# A helical minibinder against a phage DUF6378 domain

A tryptophan lay at the centre of the site studied on this DUF6378 domain-containing protein from an uncultured Caudovirales phage. Aliphatic side chains surrounded it, with an arginine at either end of the helical patch. Nothing was measured: all structures and outcomes are computational predictions.

Target sequence: MNEPGKKKSILEEAGELVAGPREDDYGPPIDDWKRTAAIWSAILGITITAEQACMCMVGVKISRQVNKPSRDNLVDAAGYLLCIEMIEEVVRNERLSKSV

Starting binder, 80 residues: NEEEEYSRKNAKALLKAIEGDAGTPEEVIYSIDLIIENIEELIEVLKVAAKIVKDPKQKKKIEKVEKRAKEYRDILRKAR

Predicted starting complex, target first:
């Protein structure tokens, strides 16, 4: 097959990272980011949610990309956005479960 | 000072919770290392925020919390 040498998209790389090595190391995103949010909340002196903590990391990767472009920033930012989607899905399902 | 006491008290409370929940010394060290990584990420978030914020009073508040995060991290590094 004569392909033009196209590499994986950042979305494909982010999906593989989040579903594989990241979950193996840290467990499900909701549990990982809840722990992170609890730790950060204690340091910050205000309460932040798992989604908010994860969104802060998207901000870091955007800042790094503006300062010095790198593919890793884009892959990481996409991975954090995917984690936010997964967290929101868990939260939505928990609310539906309680109302039943 | 007040900020150092706050950080030390909360870091010790966190260490006690980890030690009470972990089954082995290796699990304790692993848990501490994960938390250090999370705090290092928070330090980066705070550095980005400090660059963006224009208000000097808000910038000082961000820098104060960044110092607190670094003290947390340093306490945990010594404990592992």
């Amino acid at each position: 097959m004569n392909e033009p040498g196209k590499k994986k998209s950042i979305l494909e790389e982010a999906g593989e990272l989040v579903a594989g090595p990241r979950e193996d190391d840290y467990g499900p995103p909701i549990d990982d980011w809840k722990r992170t949010a609890a730790i950060w909340s204690a340091i910050l002196g205000i309460t932040i949610t798992a989604e908010q903590a994860c969104m802060c990391m998207v901000g870091v990767k955007i800042s790094r990309q503006v300062n010095k472009p790198s593919r890793d920033n884009l892959v990481d930012a996409a991975g954090y956005l995917l984690c936010i989607e997964m967290i929101e899905e868990v939260v939505r399902n928990e609310r539906l479960s309680k109302s039943v | 000072n007040e900020e150092e006491e706050y950080s030390r008290k909360n870091a010790k409370a966190l260490l006690k919770a980890i030690e009470g929940d972990a089954g082995t010394p290796e699990e304790v060290i692993y848990s501490i290392d994960l938390i250090i990584e999370n705090i290092e990420e928070l330090i980066e978030v705070l550095k980005v925020a400090a660059k963006i914020v224009k208000d000097p009073k808000q910038k000082k508040k961000i820098e104060k919390v960044e110092k607190r995060a670094k003290e947390y991290r340093d306490i945990l590094r010594k404990a592992r």

Helix 2 of the binder ran across target W40, from T36 and I39 on one side to V60, S63 and R64 on the other. Binder helix 3 covered target I43 and L44. Each mutant was built on the current lead, the best design up to that point, and compared with it. All substitutions refer to the binder.

## Helix 2 and the surface around target W40

When I35V was assessed, the binder was predicted to perform like the starting design. The isoleucine had packed against target I39, whereas valine, one carbon smaller, made no lasting contact. That packing apparently contributed little, and the substitution was not kept.

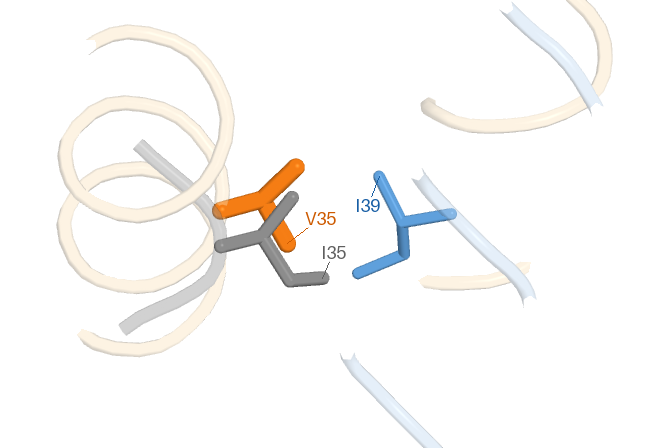
I35V beside target I39, with the old side chain gray, the new one orange and target residues blue. In every panel, a dashed line is a polar contact in that particular model; the text goes by what most predictions agree on, which may be fewer bonds.

The binder was next altered by V48M, which loosened its modelled grip. Valine had rested against target V60 and S63; with methionine, no reliable complex emerged. A compact side chain may suit this spot better than a long, flexible one, and valine stayed.

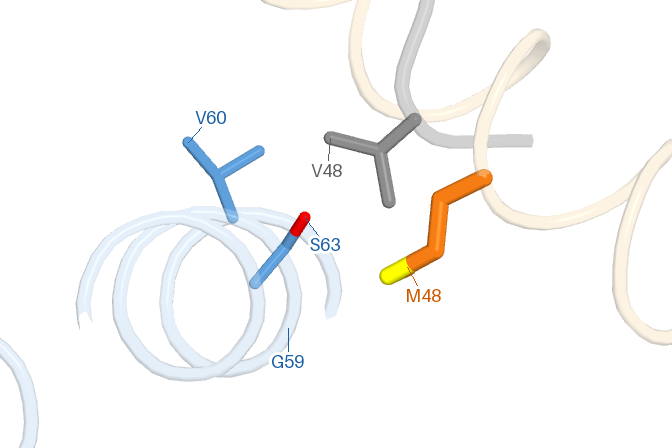
V48M with target G59, V60 and S63.

Against the current lead, E41D gave stronger predicted binding and was adopted. Glutamate had touched target W40 and M57, while aspartate touched only M57, and binder L14 gained contact with target A42. Drawing a carboxylate back from the tryptophan may have eased the cost of burying charge.

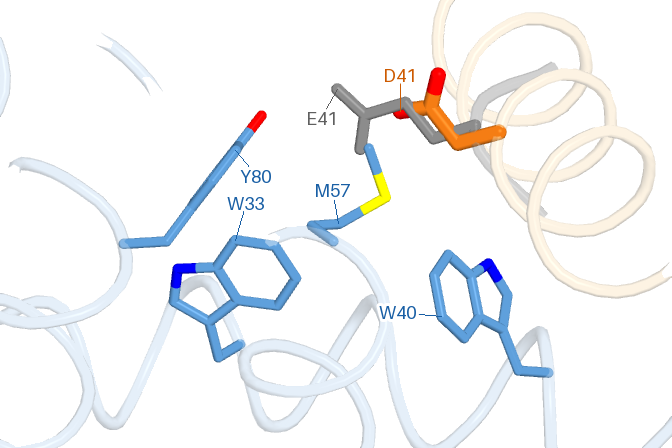
E41D with target W33, W40, M57 and Y80.

## Helix 3 and the surface around target I39 and I43

The affinity of the Y72F mutant was estimated to be lower than that of the current lead. Tyrosine had lain against target I43, and removing its hydroxyl left the binder without a dependable placement. The contacts did not reveal why the hydroxyl mattered. Tyrosine was retained.

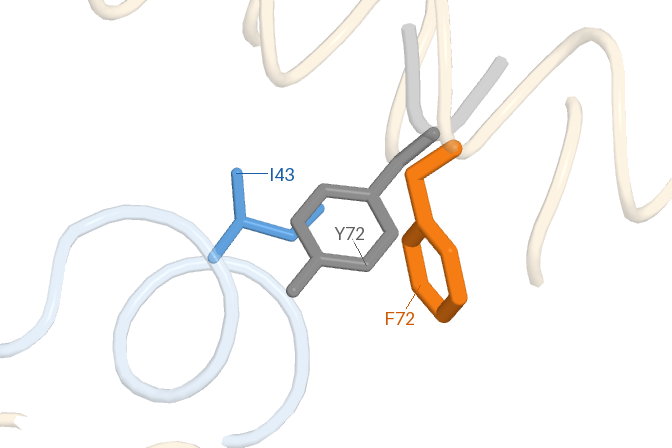
Y72F beside target I43.

The sequence containing N38D was predicted to bind more tightly and became the current lead. Like asparagine, aspartate hydrogen-bonded to target T36, touched target I39 and made a backbone hydrogen bond with target W40. It added packing on T36 and a salt bridge to target R35, although binder L14 lost touch with target A42. The new charge pair probably accounted for the gain.

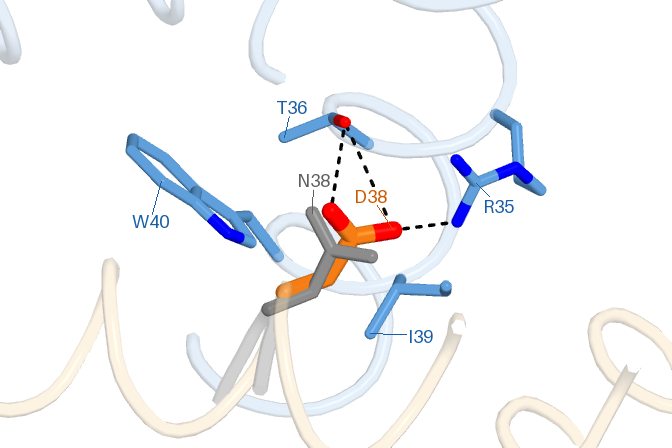
N38D with target R35, T36, I39 and W40.

With A69M, the binder was computed to fall far short of the current lead. Alanine had only grazed target I43, and the methionine mutant could not be placed with confidence. There was probably too little room for a long side chain, so alanine remained.

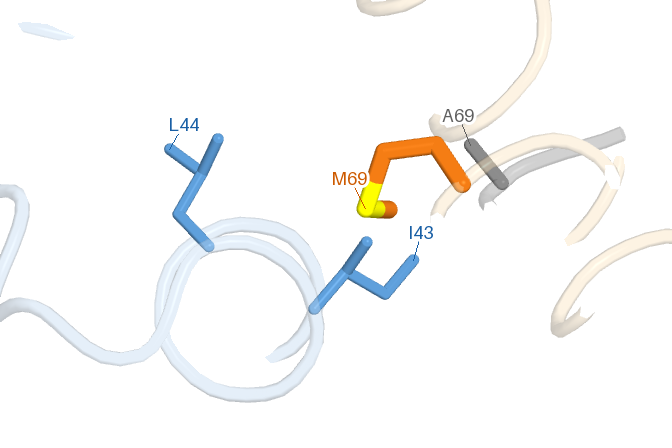
A69M, laid onto the earlier design's pose, with target I43 and L44.

The substitution I35K greatly weakened the predicted grip and was discarded. Isoleucine had contacted target I39, but lysine yielded no well-defined complex. Since valine had been tolerated without that contact, the likelier problem was a long, positively charged side chain near hydrophobic target I39 and positive target R35.

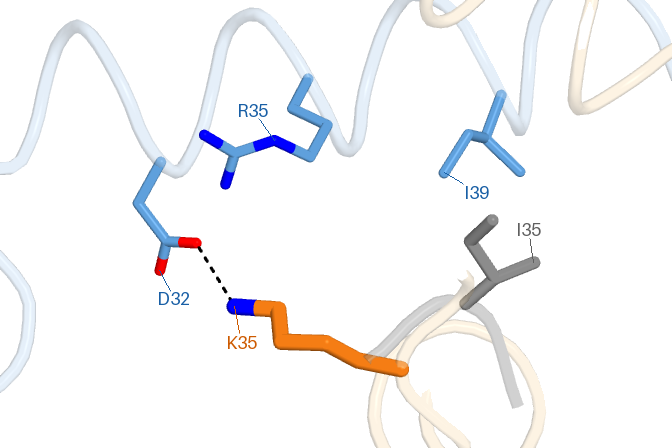
I35K with target D32, R35 and I39.

Relative to the current lead, A17R was weaker in the prediction and was dropped. Neither residue at this helix 1 position made a persistent contact with the target, so the contacts left the loss unexplained.

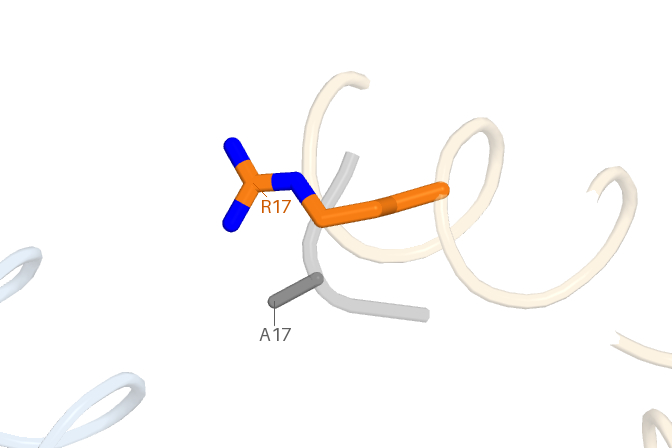
A17R, with the old binder laid onto the new pose and no target residue close enough to draw.

## The hydrophobic centre and the approach to target R35

For the mutant combining L14R, D41N and L42A, the estimated affinity was far below that of the current lead. In the lead, L14 touched target I39, D41 touched target M57, and L42 packed against target W40, I43 and L44. The mutant had no trustworthy binding arrangement and was set aside. Truncating the central leucine was a plausible cause, but could not be separated from the other substitutions.

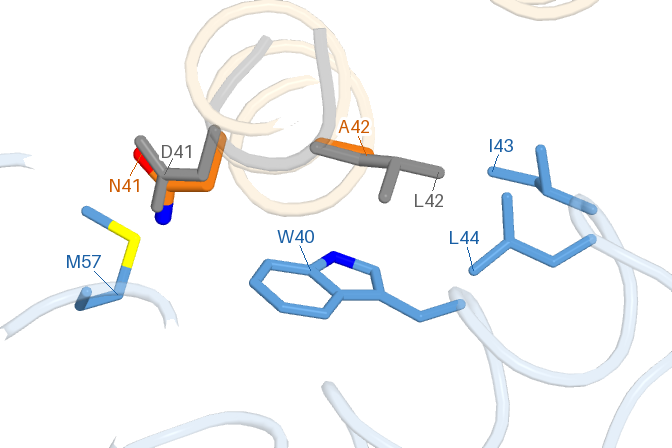
L42A and D41N with target W40, I43, L44 and M57.

The sequence carrying S31Q and L34K bound more tightly in the model, and both were carried forward. Neither serine nor glutamine at position 31 held a steady contact. Lysine at 34 packed against target R35, as leucine had, despite bringing like charges together. Both new residues favor helices and tolerate exposure to water, but the contacts did not explain the gain or assign it to either.

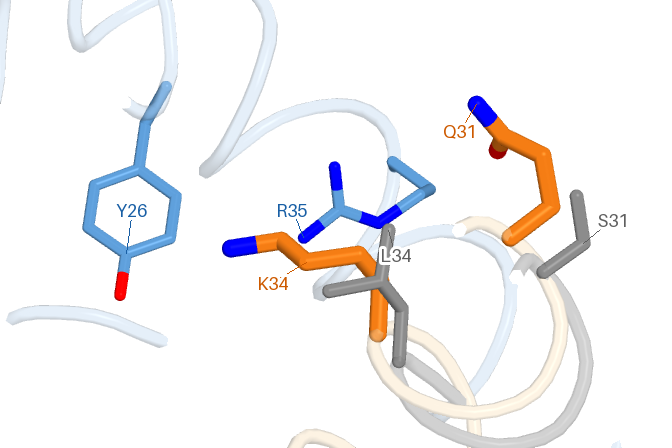
L34K and S31Q with target Y26 and R35.

Assessed together, Y30L and L42P were predicted to underperform the current lead by a wide margin and were rejected. Y30 had made no stable contact, whereas L42 had sat against target W40, I43 and L44; the mutant found no convincing placement. Proline would be expected to disrupt helix 2 as well as remove that packing, although its effect was not isolated.

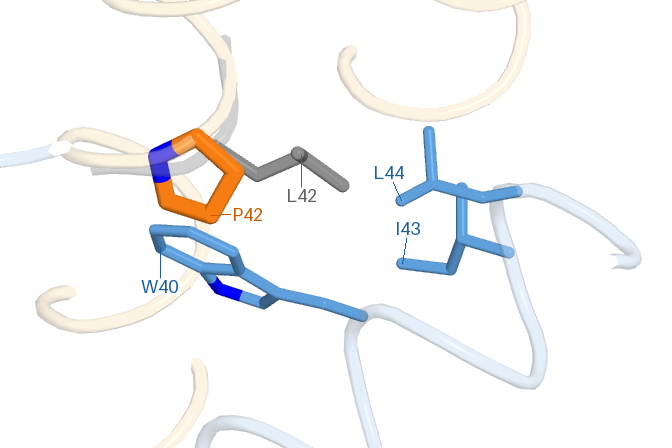
L42P, laid onto the earlier design's pose, with target W40, I43 and L44.

Altering the binder by L46M left its modelled grip about as it was. Leucine had just brushed target L44, and methionine packed against it. The fuller contact brought no evident benefit, and leucine was kept.

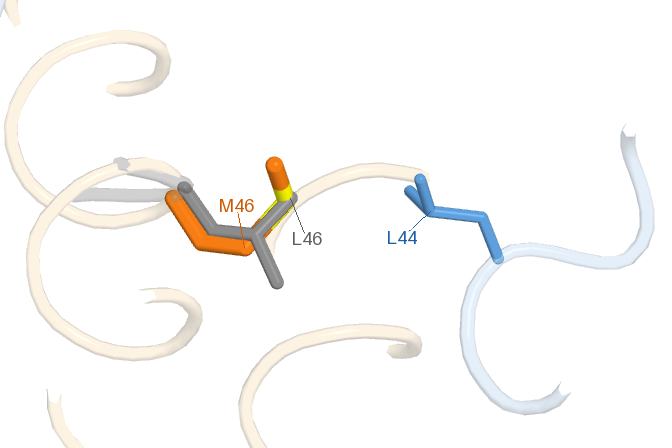
L46M beside target L44.

Compared with the current lead, I39L gave far weaker predicted binding and was not taken forward. Binder I39 had packed against target I43, while its isomer left the complex poorly defined. Size and hydrophobicity were essentially unchanged, suggesting that the fit depended on where the side chain branched.

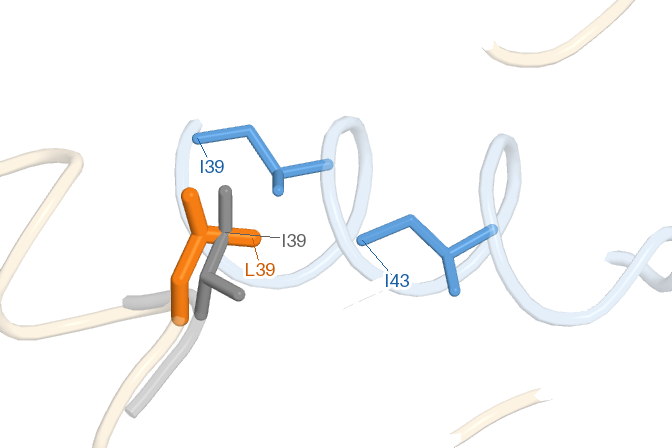
Binder I39L with target I39 and I43.

The estimated affinity of the Y30R mutant was close to that of the current lead, which stayed in place. Neither tyrosine nor arginine engaged the target consistently, as would be expected of a peripheral position open to different chemistries.

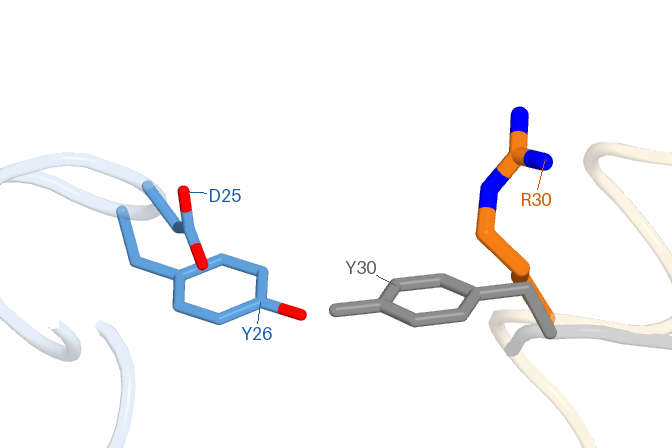
Y30R with target D25 and Y26.

The sequence containing K34L, L42R and V45A was predicted to bind much more loosely and was abandoned. K34 had lain against target R35, L42 against target W40, I43 and L44, and V45 against target W40, C56 and V60. No credible complex remained. Placing a charge in the hydrophobic centre while shrinking the nearby valine was probably costly, though the individual contributions were unresolved.

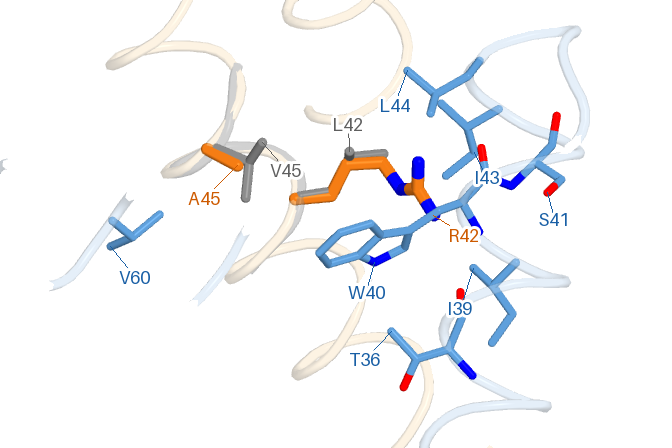
L42R and V45A, laid onto the earlier design's pose, with target residues including W40, I43, L44 and V60.

## The polar ends of the site

With the reversion D38N, the binder was predicted to underperform the current lead, so aspartate stayed. Asparagine preserved the hydrogen bonds with target T36 and W40, but lost the salt bridge to target R35 and the packing on target I39. Binder K34 also parted from target R35, and binder L42 from target L44. This supported the earlier inference that aspartate's charge gave it the advantage over asparagine.

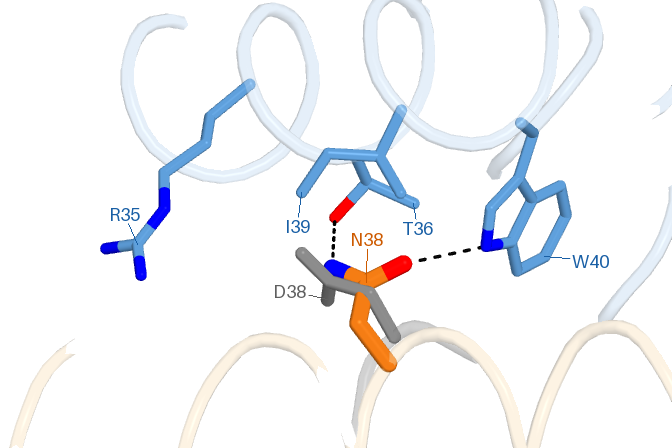
D38N with target R35, T36, I39 and W40.

The binder was then altered by I35T, D38I and E44D, which together tightened its predicted grip and were adopted. Position 35 exchanged packing on target I39 for a hydrogen bond to target R35. Isoleucine at 38 gave up the salt bridge and the hydrogen bond to target T36, but packed against target R35, T36 and I39 and kept the backbone bond with target W40. D44, like glutamate, touched target V60 and paired with target R64. Elsewhere, binder Q31 gained a hydrogen bond to target R35, and binder R68 regained packing on target I43.

No substitution could be credited alone. The salt bridge at position 38 was evidently dispensable in this setting, perhaps because threonine and glutamine now supplied polar partners for the arginine.

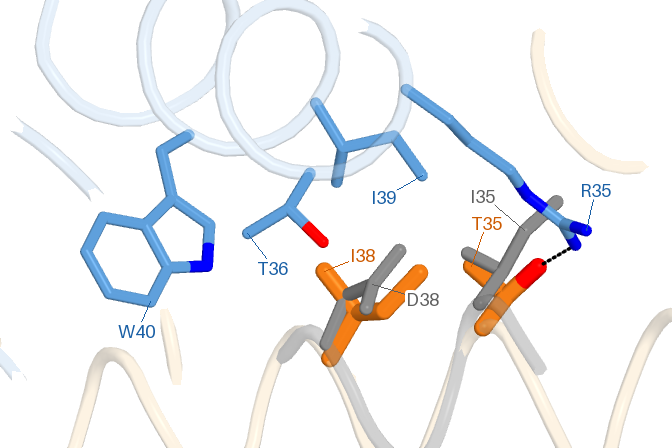
D38I and I35T with target R35, T36, I39 and W40.

## The complete interface

This last mutant was the best design overall, with a confidently modelled interface and far stronger predicted binding than the start. It carried S31Q, L34K, I35T, N38I, E41D and E44D.

Final binder: NEEEEYSRKNAKALLKAIEGDAGTPEEVIYQIDKTIEIIEDLIDVLKVAAKIVKDPKQKKKIEKVEKRAKEYRDILRKAR

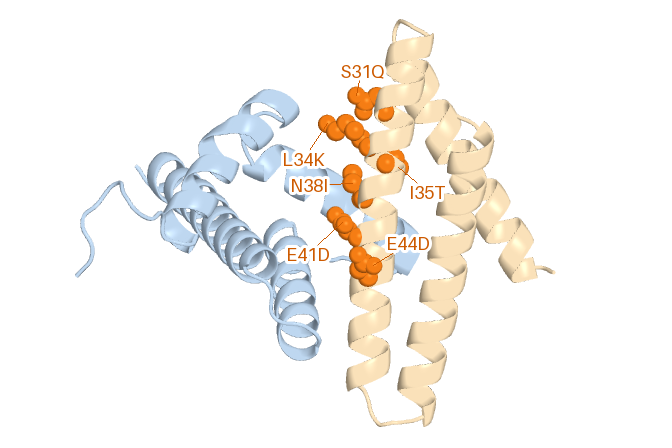
The final complex, with the target pale blue, the binder pale orange and side chains that differ from the start as orange spheres.

The predictions favored a closely fitted hydrophobic centre. Binder L42 and V45 covered target W40 and its neighbors, although both were varied only alongside other positions. Single substitutions supported isoleucine at binder position 39 and tyrosine at 72 against target I43, a small residue at 69, and compact valine at 48. Binder V65 and R68 completed the cover over target L44 and I43.

Toward the edges, the predictions favored aspartate over glutamate at binder position 41 and retained an acid at 44, facing target R64. Target R35 was served either by aspartate at binder position 38 or, in the best design, by hydrogen bonds from Q31 and T35 with packing from K34 and I38. They argued against methionine at binder positions 48 and 69, leucine at 39, phenylalanine at 72, lysine at 35 and arginine at 17, and, less directly, against shrinking or charging L42 or replacing it with proline.